Target, a putative transcriptional regulator from Bifidobacterium coryneforme: MKPELSEHRPEGLVKIANTLLEKQMNESVRGIFPELTGPQFVIVYYLYEHDGLEVTQKAVSDRFRLSHPTVRGIVKRLVKAGWLTAEPQVDDRRQMVLILTDRARADLTSHRTEVRHALQATGELALKGFSDQESRQLINYLERIIGNMES

Starting design, a 93-residue minibinder: SREEEIYREMKAAMIALFKAYKAFKNGDPNKELLDKAKRKAEKAMPHFPEDVREKVRALLEKAEETGDPDVLQDARHEFAEGYRAYEKKQANQ

In silico complex, binder last:
Amino acid sequence: MKPELSEHRPEGLVKIANTLLEKQMNESVRGIFPELTGPQFVIVYYLYEHDGLEVTQKAVSDRFRLSHPTVRGIVKRLVKAGWLTAEPQVDDRRQMVLILTDRARADLTSHRTEVRHALQATGELALKGFSDQESRQLINYLERIIGNMES
Amino acid sequence: SREEEIYREMKAAMIALFKAYKAFKNGDPNKELLDKAKRKAEKAMPHFPEDVREKVRALLEKAEETGDPDVLQDARHEFAEGYRAYEKKQANQ
Repeated sequence: MKPELSEHRPEGLVKIANTLLEKQMNESVRGIFPELTGPQFVIVYYLYEHDGLEVTQKAVSDRFRLSHPTVRGIVKRLVKAGWLTAEPQVDDRRQMVLILTDRARADLTSHRTEVRHALQATGELALKGFSDQESRQLINYLERIIGNMES
Repeated sequence: SREEEIYREMKAAMIALFKAYKAFKNGDPNKELLDKAKRKAEKAMPHFPEDVREKVRALLEKAEETGDPDVLQDARHEFAEGYRAYEKKQANQ
């Protein structure tokens, strides 16, 4: 039996921080796109920023460390809601390429300043009082934890 | 073949545009990356309608003048629309 997570240990603090950051992000996104969940928004925005590049379901799974069934479920709901299409890749028809619909791209473009400000505001609130050096070091430490957990 | 070369040029332009955009977004615009992206876009764009070519050029010039990553993103979206239209047209032949 694993010990209960503690807010005084690094892993417990990371869990609490993630919960609070997700809550802030979801509230901000809900104010702009009430029809999208947080995970749906993350994938949609990733596709928006990578427009013109071929992005497969596998690439999304790898980028966000999400399982293939999880990504497939999110994509299915986004297709049904008219945010994206999934089409077989020309060179490997078993791979599905994800493409934002014209309407989704237009919606994201029309709100991009609000989205950028919401994302920046969340990060700025989280790092309030940090120096630039402290922020860079925190990023480095988090990347090291991630690397240790994936090895 | 000539068609494969055309697709390779369009993909190279999209990659170069993305690299320039990442630099803008990170607050560290890079003139060499943008100049390369402009050259590759010009090489690939003869296969796009004239109005699309003019829009891409105007947006790239504005992005260079302002340093605004949103303007460069607009140029990328316009170029990507041109590429998707070309790709769909070829698939229907």

The site comprises the target's helical residues Tyr48, Glu49, His50, Asp102, Arg105, Thr109, Arg112 and Arg116, the strand residue Ile99, and loops holding Asp51 to Glu54, Val90 and Asp91. The binder faces it with helices 1 and 4. All structures and outcomes here are computational predictions, not measured results. Each step mutates the template, the best design so far.

Step 1 combines Gln73→Glu, Glu81→Phe and Arg84→Asp in helix 4, and by the model the variant is far less likely to bind. In the template, Gln73 grazes the target's Tyr48 and Glu49, Glu81 lies near the like-charged Asp102, and Arg84 forms a salt bridge with Asp51 while close to Arg105. The variant has no reliable placement. Acids beside the target's Glu49 and Asp51 could be repelled, but the mutations cannot be judged separately.

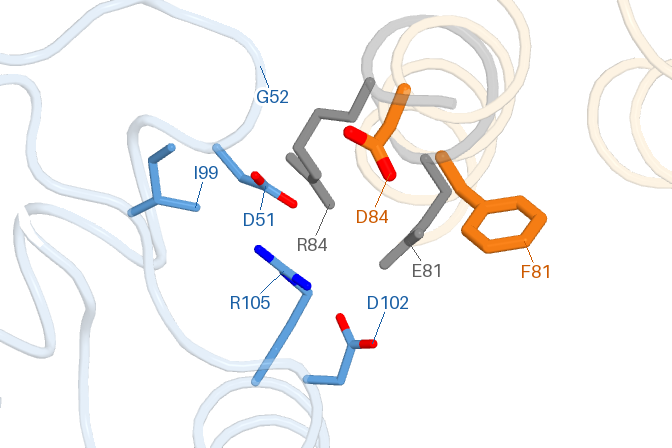
Arg84→Asp and Glu81→Phe overlaid on the template's pose near target Asp51, Asp102 and Arg105, with old side chains gray, new ones orange and target residues blue. Only one of the repeated predictions is pictured each time, with dashes for its possible hydrogen bonds; some don't hold up in repeat predictions, and the text doesn't count them.

In step 2, Gln73→Arg alone makes binding much less likely in the model. Light contact with the target's Tyr48 and Glu49 gives way to an uncertain pose. A long, positive side chain may fit poorly here, with the target's Arg112 and Arg116 nearby.

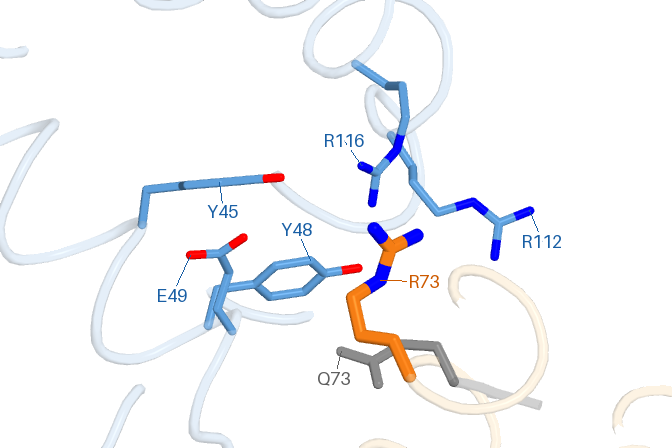
Gln73→Arg with target Tyr48, Glu49, Arg112 and Arg116.

Step 3 joins Lys25→Phe in helix 1 with Glu81→Pro and Arg84→Phe, giving a design predicted to be less likely to bind. Phe25 trades a salt bridge to the target's Glu49 for contacts with Arg116 and Gln120. Phe84 rests against Asp51 and Gly52 without arginine's charge pairing, and Pro81, which may strain helix 4, makes no lasting contact. Elsewhere, the binder's Phe18 and Lys22 engage Glu49 and Pro69 meets Arg116, but Tyr21 loses its hydrogen bond to Glu49. The new contacts apparently do not offset the losses.

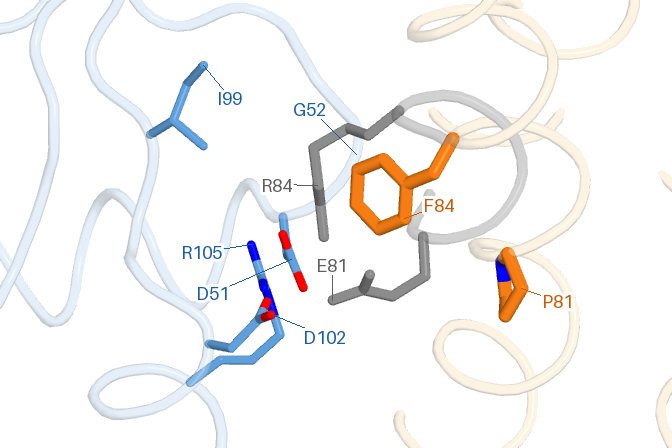
Arg84→Phe and Glu81→Pro with target Asp51, Gly52, Asp102 and Arg105.

Step 4 is His77→Tyr, in helix 4, and the computed chance of binding falls sharply. His77 nestles among the target's Tyr48, Asp51 and Arg105 and hydrogen-bonds to Asp51. The variant cannot be placed with confidence, perhaps because tyrosine is too long for this space and cannot reproduce that bond.

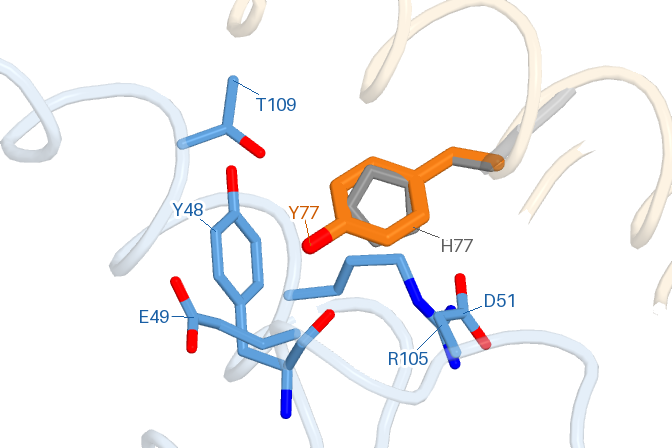
His77→Tyr overlaid on the template's pose, with target Tyr48, Asp51 and Arg105.

With Asp74→Phe in step 5, the model finds binding far less likely. Asp74, in helix 4, forms a salt bridge with the target's Arg112. Phenylalanine removes the complementary charge and adds bulk, either of which could explain why no dependable pose emerges.

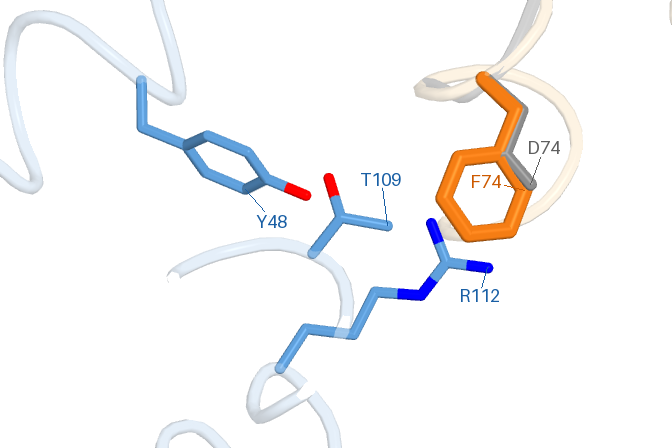
Asp74→Phe overlaid on the template's pose, with target Tyr48, Thr109 and Arg112.

Step 6, Tyr86→Trp in helix 4, yields a design that is far more likely to bind, by the model. Neither residue touches the target consistently, so the contacts do not explain the gain. An effect on the binder's own packing is one possibility. Trp86 is carried forward in the new template.

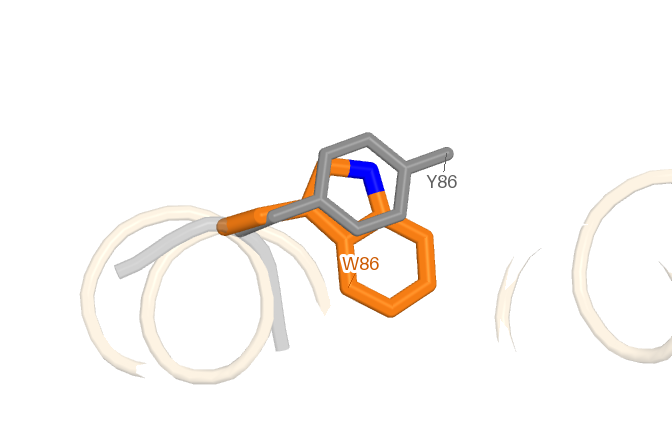
Tyr86→Trp, with no target residue close enough to draw.

In step 7, Tyr7→Leu in helix 1 leaves the predicted likelihood of binding about the same. Tyr7 only brushes the target's Glu54, and leucine makes no stable contact, so there seems little to lose in this template. Tyr7 stays.

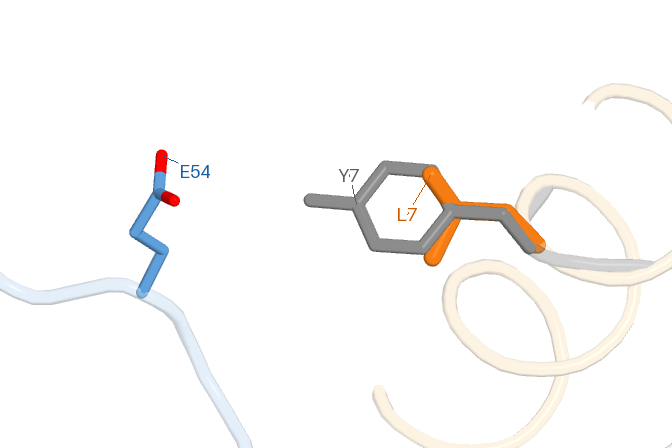
Tyr7→Leu with target Glu54.

Lys25→Ala, in step 8, leaves the binder much less likely to bind according to the model. Lysine forms a salt bridge with the target's Glu49, whereas alanine is short, uncharged and out of steady contact. This single mutation suggests that the charge pair matters.

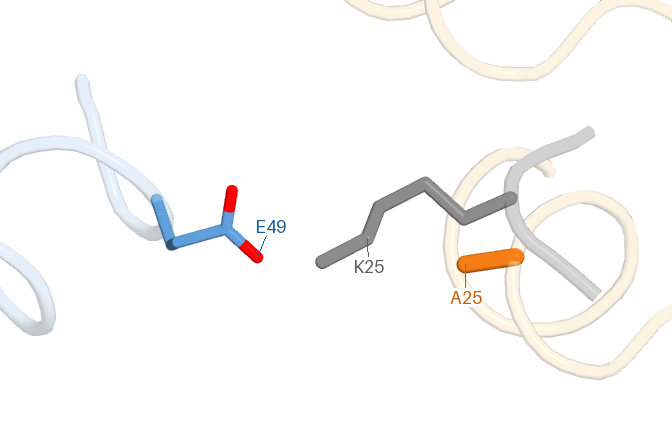
Lys25→Ala with target Glu49.

Step 9 makes Tyr21→Phe in helix 1, and binding becomes far less likely in the prediction. Tyr21 lies against the target's Glu49 and hydrogen-bonds to it, while the variant has no trustworthy pose. Only the hydroxyl is removed, which points to that bond as an anchor.

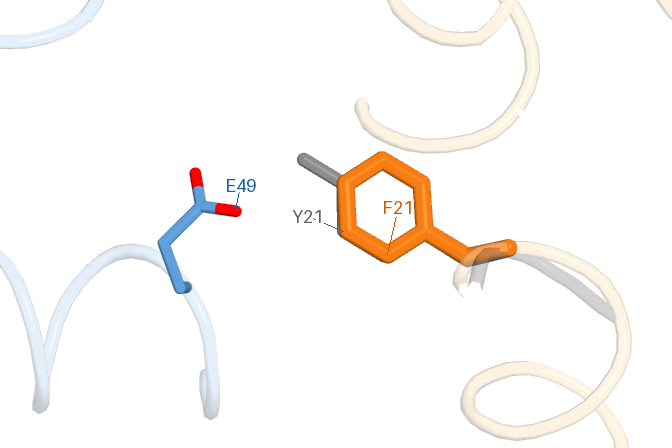
Tyr21→Phe overlaid on the template's pose, with target Glu49.

For Met14→Val in step 10, the modelled chance of binding drops steeply. Met14, in helix 1, sits against Gly52 in the target's loop, and the variant's placement is uncertain. The shorter, branched valine may cover the loop less well with the rest of this template unchanged.

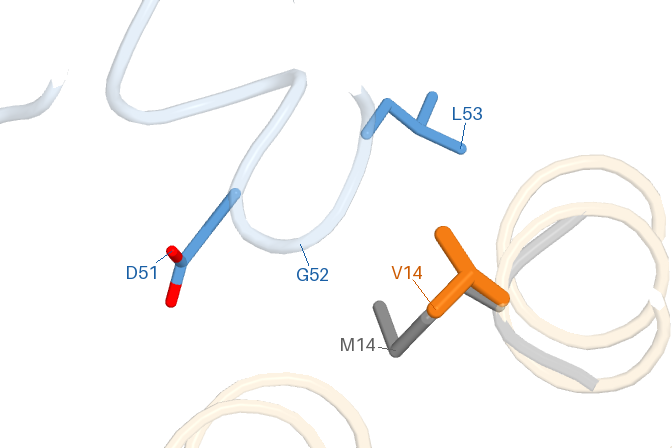
Met14→Val overlaid on the template's pose, with target Asp51, Gly52 and Leu53.

Step 11 is Arg84→Lys, which the model rates far less likely to bind. The charge is preserved, yet the pose, with its salt bridge to the target's Asp51, is no longer reliable. Arginine's reach and its broad hydrogen-bonding guanidinium group may matter beyond charge alone.

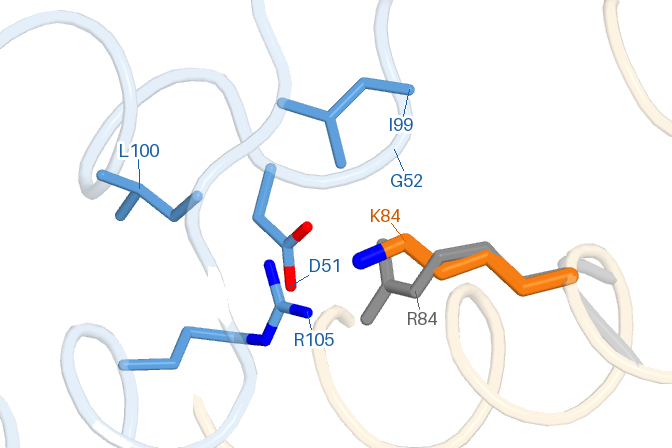
Arg84→Lys overlaid on the template's pose, with target Asp51, Ile99 and Arg105.

After Tyr21→Trp in step 12, the design is much less likely to bind, as computed. Tryptophan still lies against the target's Glu49 but lacks the hydrogen bond. Together with the phenylalanine variant, this implies that an aromatic ring is not enough.

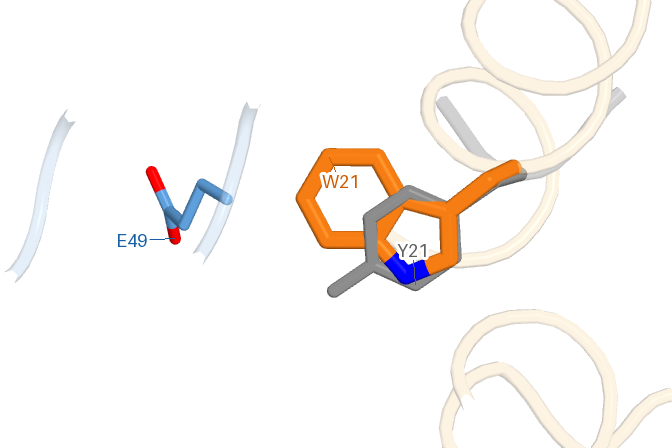
Tyr21→Trp with target Glu49.

In step 13, Arg84→Met greatly lowers the predicted likelihood of binding. The neutral methionine only skims the target's Arg105 and forms no salt bridge with Asp51. That pairing appears to be worth more than relief from any repulsion by Arg105.

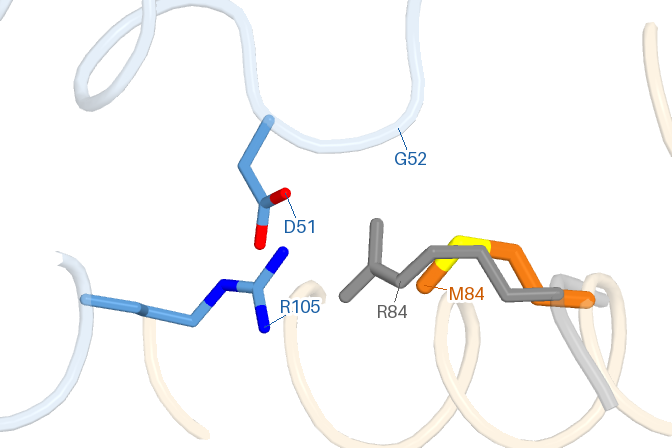
Arg84→Met with target Asp51, Gly52 and Arg105.

Step 14 applies His77→Tyr to the template carrying Trp86, and by the model it is again far less likely to bind. Histidine's fit among the target's Tyr48, Asp51 and Arg105 gives way to an unresolved pose, so the apparent mismatch holds in both backgrounds.

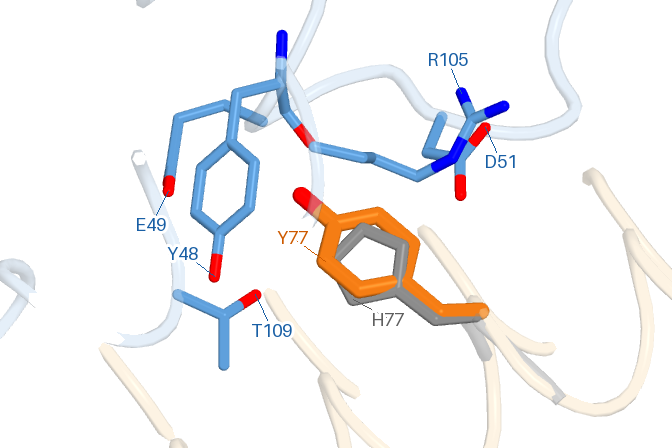
His77→Tyr overlaid on the Trp86 template's pose, with target Tyr48, Asp51 and Arg105.

Step 15 combines Met14→Val in helix 1 with Gln73→Leu and Glu87→Lys in helix 4, and the model makes this design more likely to bind. Val14 contacts the target's Leu53 as well as Gly52. Leu73 packs against Tyr48, replacing the hydrogen bond that Gln73 makes to its backbone in this template. Lys87 forms a salt bridge with Glu54, where the like-charged Glu87 has no regular contact. Elsewhere, the binder's Tyr7 gains contact with Val90 and Asp91, Tyr83 hydrogen-bonds to Glu54, and Glu81 loses a salt bridge that it makes with Arg105 in the template. Because Met14→Val alone is unfavorable, the other mutations probably compensate for it or change its setting, although none can be credited individually. All three are kept.

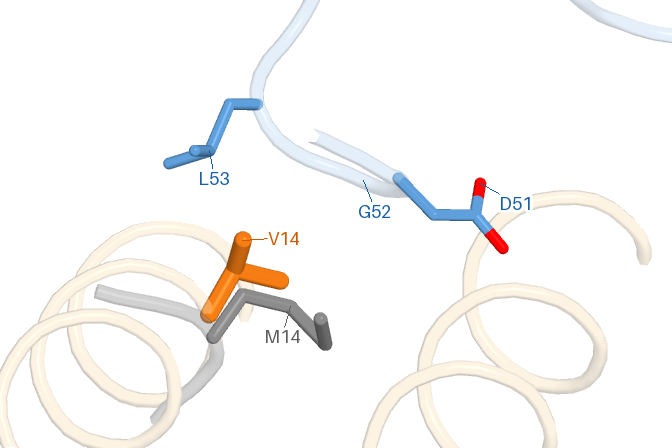
Met14→Val with target Asp51, Gly52 and Leu53.

The best design overall carries Met14→Val, Gln73→Leu, Tyr86→Trp and Glu87→Lys. It has a confidently modelled interface and is predicted to be far more likely to bind than the start.

Final design: SREEEIYREMKAAVIALFKAYKAFKNGDPNKELLDKAKRKAEKAMPHFPEDVREKVRALLEKAEETGDPDVLLDARHEFAEGYRAWKKKQANQ

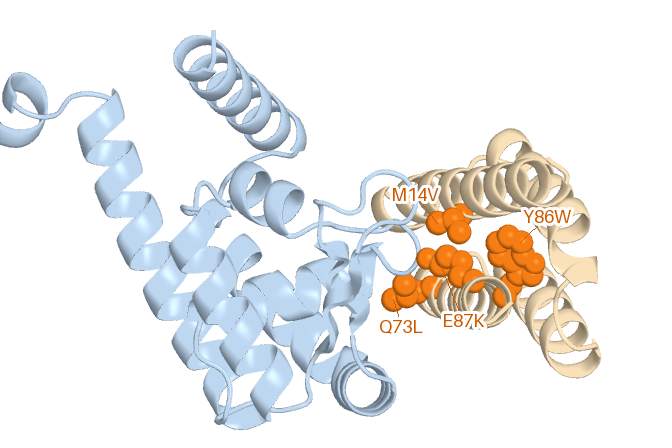
The final complex, with the target pale blue, the binder pale orange and side chains that differ from the start as orange spheres.

The predictions favor a binder that meets this target's charged groups with closely matched partners. The target's Glu49 takes a hydroxyl from Tyr21 and a positive charge from Lys25, its Asp51 takes the compact ring of His77 and the guanidinium of Arg84, and its Arg112 takes the acid of Asp74. The binder's Asp70 also pairs with Arg112 and Arg116, Arg76 bonds to the backbone of Glu49 and Asp51, and Phe18 covers His50 and Leu53, though these three positions are untested.

Around this core, the model favors nonpolar Val14 against the Gly52–Leu53 loop, Leu73 against Tyr48 and positive Lys87 opposite Glu54, with support only as a set. It also prefers Trp86, away from the interface. It disfavors arginine at binder position 73, tyrosine at 77, valine at 14 on its own, and the loss of the polar pairings at 21, 25, 74 and 84, even through changes as mild as Tyr21→Phe or Arg84→Lys.